# A nanobody against small nuclear ribonucleoprotein E

The target was small nuclear ribonucleoprotein E from green plants (Viridiplantae).

Target sequence: MATRVQKIMTQPINLIFRFLQSKQRILVWLYEQPDSRIEGRIIGFDEYMNLVLDDAEEVSVKRKTRKPLGRILLKGDNITLMQTVKQQ

Starting nanobody, numbered sequentially along the chain: QVQLQESGGGLVQAGGSLRLSCAASGTIDSSYLPGWYRQAPGKERELVASILNERFIDYADSVKGRFTISRDNAKNTVYLQMNSLKPEDTAVYYCAVYKVSLDPSSEEPLYWGQGTQVTVSS

All structures and effects on binding described here were computed with a model, and none was measured.

## CDR3 and the target helix

Y98K, in CDR3 of the starting nanobody, was predicted to impair binding severely. Tyr98 had rested against Phe17 of the target helix, whereas the mutant could not be placed reliably on the target. A flexible, charged lysine was probably a poor substitute for a ring beside this nonpolar surface. The starting design remained the template.

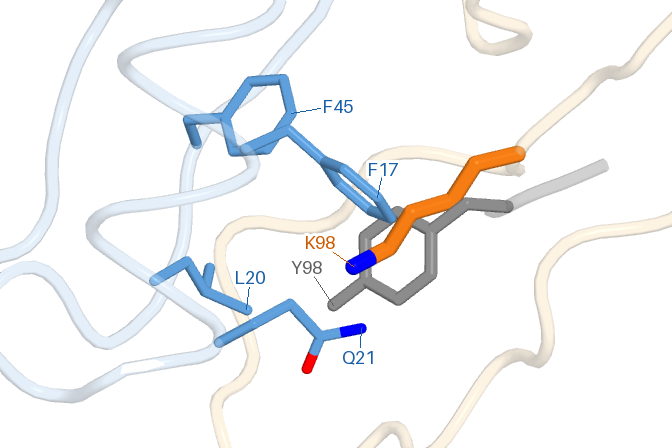
Y98K near target Phe17, Leu20 and Phe45, with the old side chain in gray, the new one in orange and target residues in blue. In every panel, a dashed line is a polar contact in that particular model; the text follows the consensus of the predictions, so the two can differ.

P34A+V100A+L110M was predicted to boost binding greatly, and this mutant became the template. In CDR3, Leu110 had touched only target Phe17, while the longer methionine also reached Leu20 and Gln21. Ala100 kept valine's contact with target Phe45 but gave up Asp46, and Ala34 in CDR1 just grazed Phe17.

The nanobody also shifted. Its Leu33 gained contact with target Phe45, and its framework residues Tyr37 and Leu47 met Gln21 and Phe17, respectively. Tyr98 moved from target Phe17 to Leu20 and Phe45, and the hydrogen bond from Ser30 to target Glu47 was lost. Better coverage of the nonpolar surface may explain the gain, but no single substitution could be credited.

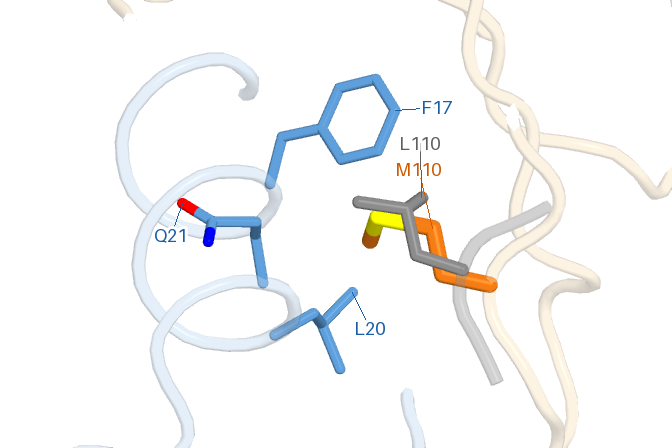
L110M beside target Phe17, Leu20 and Gln21, with the old binder laid onto the new pose.

The CDR3 mutant A96I+Y98V+P104W was predicted to bind much worse and was set aside. Ile96 pressed against target Phe17. Val98 touched Phe17, Leu20 and Phe45 but lacked tyrosine's hydrogen bond to the backbone of target Ile43. Trp104 exchanged proline's backbone hydrogen bond to target Arg71 for one to Ile43, and spread across Leu20 and the strand from Ile42 to Phe45. The salt bridge between binder Glu107 and target Arg41 disappeared. The added nonpolar contact apparently did not repay the rearrangement of the loop.

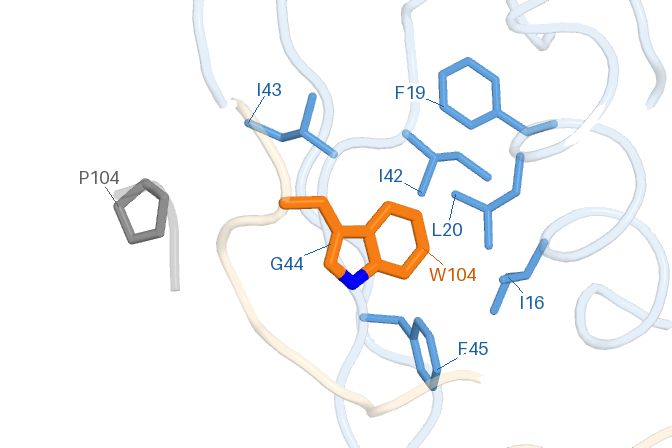
P104W with target Leu20, Ile43 and Phe45, the old binder laid onto the new pose.

## The loops around target Phe45

L33D+A34I+F56R was predicted to diminish binding sharply, leaving the template unchanged. Leu33 in CDR1 had nestled among target Ile13, Phe17 and Phe45, Ala34 had skimmed Phe17, and Phe56 in CDR2 had leaned on Met49. The mutant had no dependable modelled position. Burying aspartate among nonpolar side chains was a plausible cause, although this mutant could not separate the substitutions.

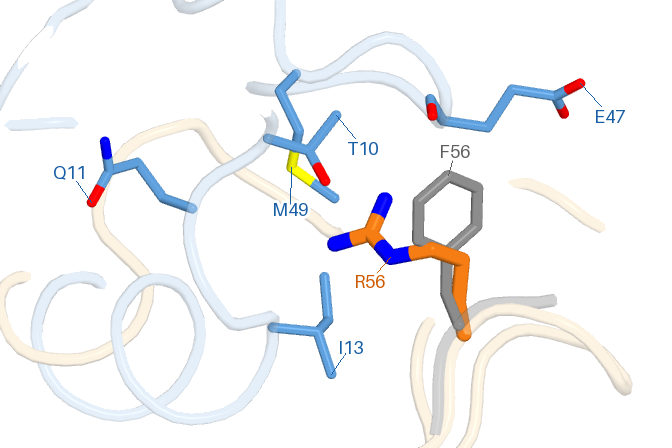
F56R near target Ile13, Glu47 and Met49, with the mutant laid onto the earlier pose.

For Y98M+L102W+M110D, binding was predicted to be far worse, and the template was kept. No convincing complex emerged. All three CDR3 positions had been well engaged: Tyr98 with target Leu20 and Phe45, Met110 with the helix, and Leu102 in a hollow formed by target Phe45, Asp46, Asn50, Val52 and Leu73. The loss of a ring at 98, excess bulk at 102 or a charge at 110 could each have been responsible.

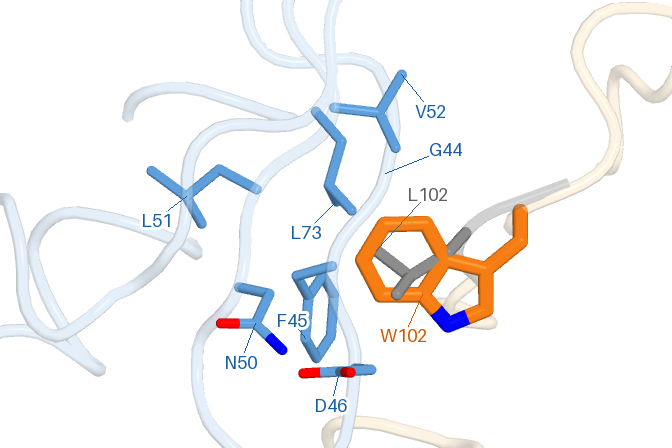
L102W among target Phe45, Asn50, Val52 and Leu73.

Y98L alone was predicted to impair binding greatly and was not retained. Leucine still touched target Phe45, but it lost tyrosine's contact with Leu20 and the hydrogen bond to the Ile43 backbone. Binder Tyr37 also parted from target Gln21, and Pro104 lost its hydrogen bond to Arg71, although Ser30 regained its bond to target Glu47. Being nonpolar seemed insufficient at position 98, which probably needed the reach and flat shape of a ring.

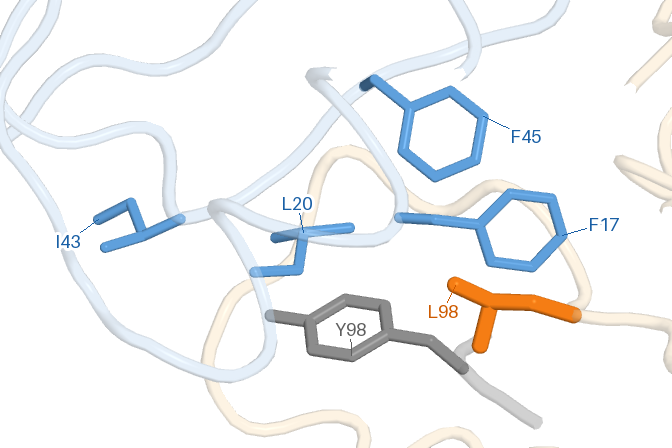
Y98L with target Leu20, Ile43 and Phe45.

The L33I mutant was predicted to bind far worse, so leucine stayed. Where Leu33 had fitted against target Ile13, Phe17 and Phe45, isoleucine gave no trustworthy binding arrangement. The two residues have the same size and similar hydrophobicity, but isoleucine branches closer to the backbone. The result suggested that exact shape mattered, either for this cluster or for the conformation of CDR1.

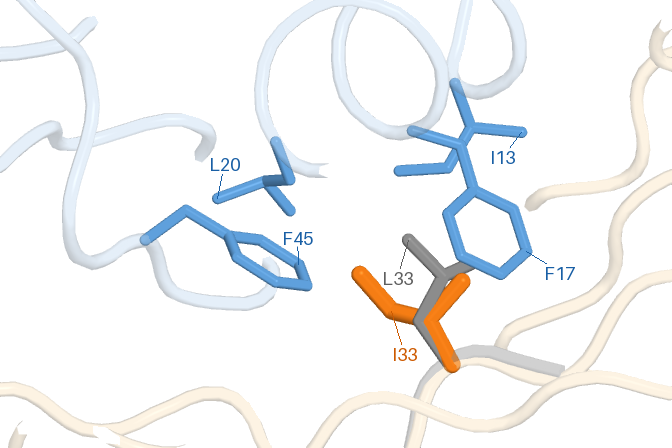
L33I near target Ile13, Phe17 and Phe45, with the mutant laid onto the earlier pose.

## CDR2 and the neighboring loops

F56R on its own was predicted to improve binding, and it was carried into the template. Arginine preserved phenylalanine's contact with target Met49 and added a hydrogen bond to the backbone of Glu47. Binder Asn53 also gained a hydrogen bond to that glutamate, and Pro104 settled against target Arg71. Arginine probably suited this acidic loop because its stem can lie along methionine while its tip donates hydrogen bonds. The earlier loss with L33D+A34I+F56R therefore most likely arose in CDR1.

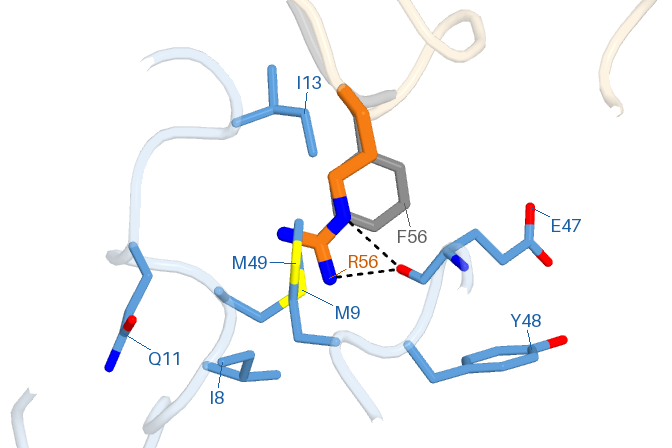
F56R beside target Glu47, Tyr48 and Met49.

A large loss of binding was predicted for V97I+K99Y+L102F, which was discarded. Val97 and Lys99 in CDR3 had only brushed target Phe17 and Phe45, respectively, while Leu102 had filled the hollow beside Val52 and Leu73. The mutant found no well-defined place on the target. As with L102W, an aromatic ring may have overfilled that hollow, but neither substitution at 102 was tested alone.

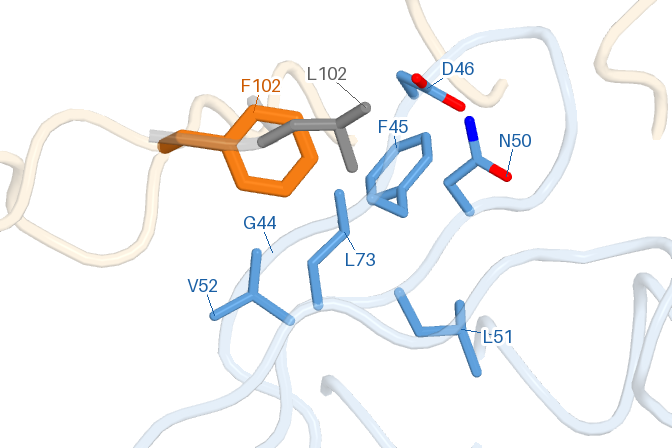
L102F among target Phe45, Asn50, Val52 and Leu73.

Y59Q was predicted to leave binding essentially unchanged, and the template stood. Tyr59 in CDR2 had made only glancing contact with target Asn14. In the mutant, the backbone of Gln59 formed a hydrogen bond to target Gln11, as did binder Asp61. Such peripheral bonds compete with water, which may explain why they brought no evident benefit.

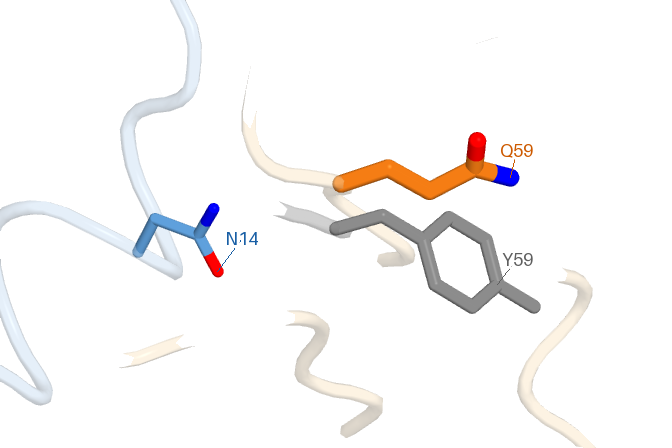
Y59Q near target Asn14.

L33E was predicted to diminish binding drastically and was dropped. Leucine's contacts with target Ile13, Phe17 and Phe45 gave way to a complex too uncertain to interpret. A carboxylate would be costly to strip of water in this nonpolar cluster, which also fitted the earlier result for the mutant containing L33D.

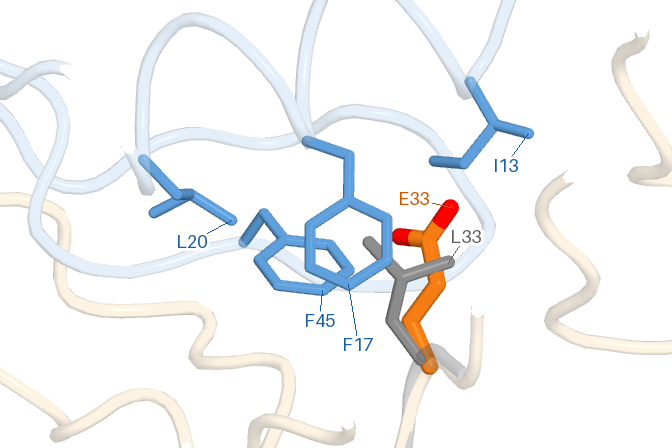
L33E near target Ile13, Phe17 and Phe45, with the mutant laid onto the earlier pose.

L33G+A34S+R56M was predicted to bind much worse than the template, which was retained. The model could not settle on a placement. Glycine removed the side chain that had joined target Ile13, Phe17 and Phe45, and methionine lacked the polar tip available to Arg56 near target Glu47. Serine altered a marginal contact with Phe17. Given the other results at position 33, L33G was the leading suspect.

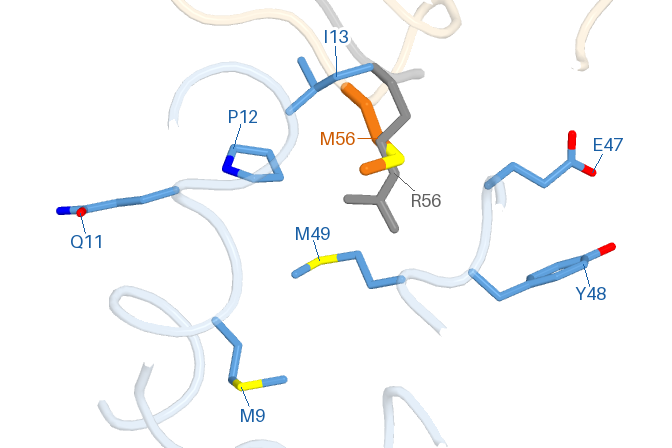
R56M near target Ile13, Glu47 and Met49.

## CDR3 along the target strand, and the flanking loops

With A96G+S101F+S105T, binding was predicted to be heavily impaired, and none of the substitutions was kept. Ala96 and Ser105 had lain at the fringes of target Phe17 and Arg71, respectively, while Ser101 had formed a backbone-to-backbone hydrogen bond with target Phe45. No reliable complex was obtained. Phenylalanine can make the same backbone bond in principle, so its bulk, or altered loop geometry from the other substitutions, may have interfered.

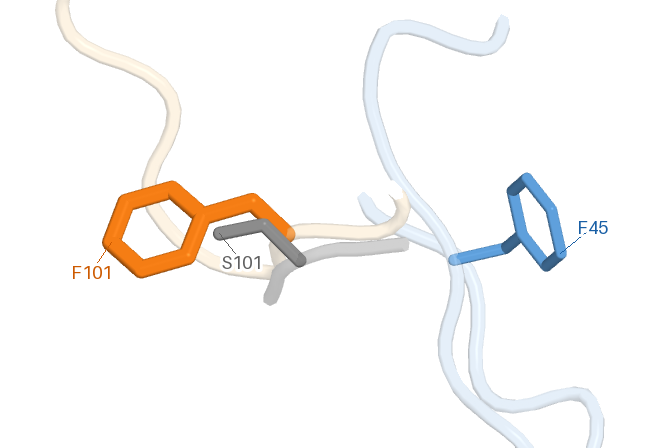
S101F beside target Phe45.

The P104E mutant was predicted to bind about as well as the template and did not replace it. Glutamate preserved the backbone hydrogen bond to target Arg71 and traded proline's packing against that residue for contact with Val52. It formed no salt bridge with the arginine. Position 104 seemed to contribute mainly through its backbone, with no strict need for proline.

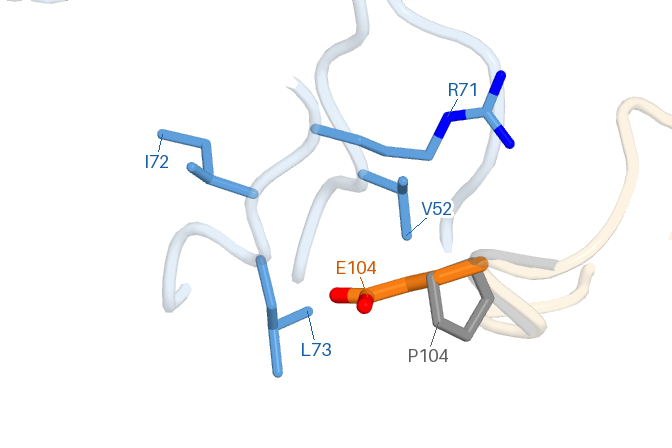
P104E with target Val52, Arg71 and Leu73.

L33V+G35F+L52Y was predicted to bind worse and was not adopted. Val33 held on to target Phe45 but lost Ile13 and Phe17, while Phe35 in CDR1 lay against Phe17, which glycine had scarcely reached. In CDR2, Leu52 had touched only target Glu47; tyrosine extended across Phe45, Asp46, Glu47 and Met49 and hydrogen-bonded to the Glu47 backbone. However, binder Tyr37 and Leu47 both lost target Phe17, and Tyr37 lost Gln21 too. The new rings may have partly offset the smaller residue at 33 while displacing the framework from the helix.

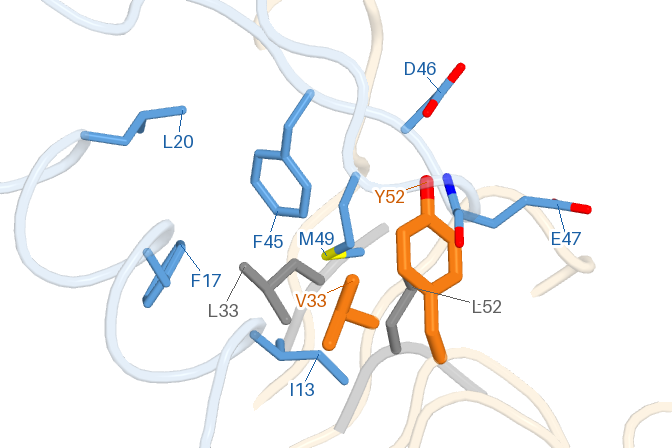
L52Y and L33V with target Ile13, Phe17, Phe45, Glu47 and Met49.

Little change in binding was predicted for A34S+Y98F+S101T, so the template stayed. Phe98 retained the contacts with target Leu20 and Phe45 but lost the hydrogen bond to Ile43. Thr101 kept the backbone bond with target Phe45, and Ser34, like alanine, only grazed Phe17. Binder Glu107 lost its salt bridge to target Arg41 and its contact with Ile43. Set beside Y98L, this suggested that the ring at 98 mattered more than the hydroxyl, although the other substitutions could have masked a cost.

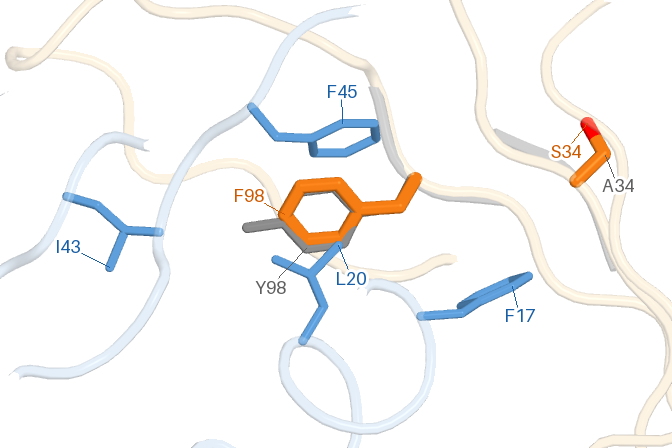
Y98F and A34S with target Phe17, Leu20, Ile43 and Phe45.

Y59V+A96F+S101F was predicted to diminish binding greatly and was rejected. Its position on the target was unresolved. Tyr59 and Ala96 had made only faint contact with target Asn14 and Phe17, respectively, whereas Ser101 had paired with the Phe45 backbone. Both mutants containing S101F had thus fared poorly, consistent with crowding beside the strand, but both had also changed position 96.

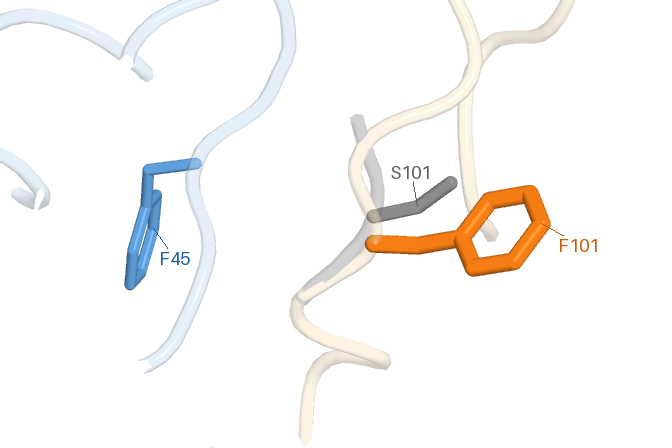
S101F next to target Phe45.

A100D was predicted to impair binding strongly, and alanine was kept. Aspartate still touched target Phe45, and binder Ala96 gained contact with Phe17. However, binder Asn53 and Arg56 lost their hydrogen bonds to target Glu47, and Pro104 no longer rested against Arg71. A negative charge beside a phenyl ring and near the target's Asp46 and Glu47 probably unsettled this part of the interface.

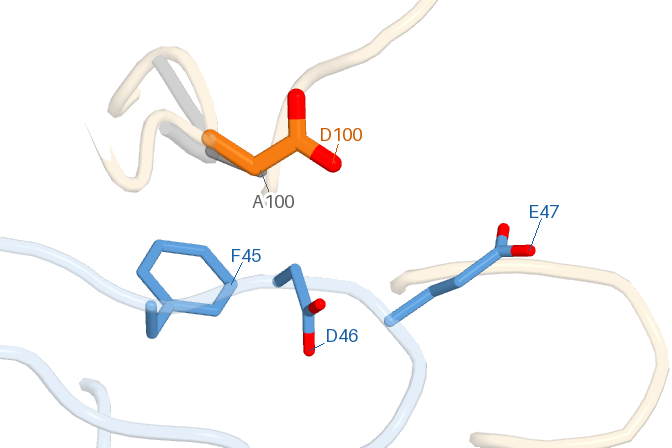
A100D near target Phe45, Asp46 and Glu47.

## What the target asked of a binder

The best design carried P34A+F56R+V100A+L110M. It was predicted to bind far better than the starting nanobody, with moderate confidence in its modelled interface.

Final nanobody: QVQLQESGGGLVQAGGSLRLSCAASGTIDSSYLAGWYRQAPGKERELVASILNERRIDYADSVKGRFTISRDNAKNTVYLQMNSLKPEDTAVYYCAVYKASLDPSSEEPMYWGQGTQVTVSS

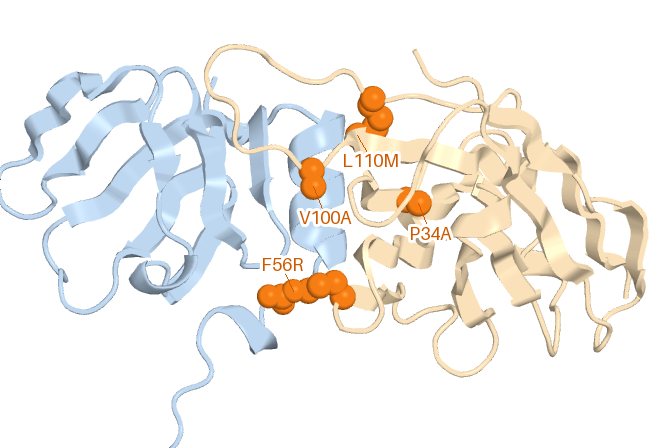
The whole final complex, with the target in pale blue, the binder in pale orange and side chains that differ from the start as orange spheres.

The predictions favored close coverage of the target's Ile13, Phe17, Leu20 and Phe45. On the binder, that meant leucine at 33 and an aromatic ring at 98, supported by framework Tyr37 and Leu47. Methionine at 110 and alanines at 34 and 100 were favored as a set. Along the target strand, the preferred designs had serine or threonine at 101 pairing with the Phe45 backbone, and leucine at 102 in the adjoining hollow.

Around target Glu47, the predictions favored hydrogen-bond donors and positive charge: binder Arg56, together with Asn53 and a salt bridge from Arg55. Binder Asp58, which was never varied, bonded to the backbone of target Ile13 and Asn14. Positions 59 and 104 each accepted a polar replacement without benefit.

The predictions argued against charge at binder position 33, even modest changes of shape there, non-aromatic residues at 98 and aspartate at 100. Large rings at 101 and 102 also appeared best avoided, although that evidence came only from combined substitutions. Additional contacts were not enough when they came at the expense of the existing fit around target Phe17 and Phe45.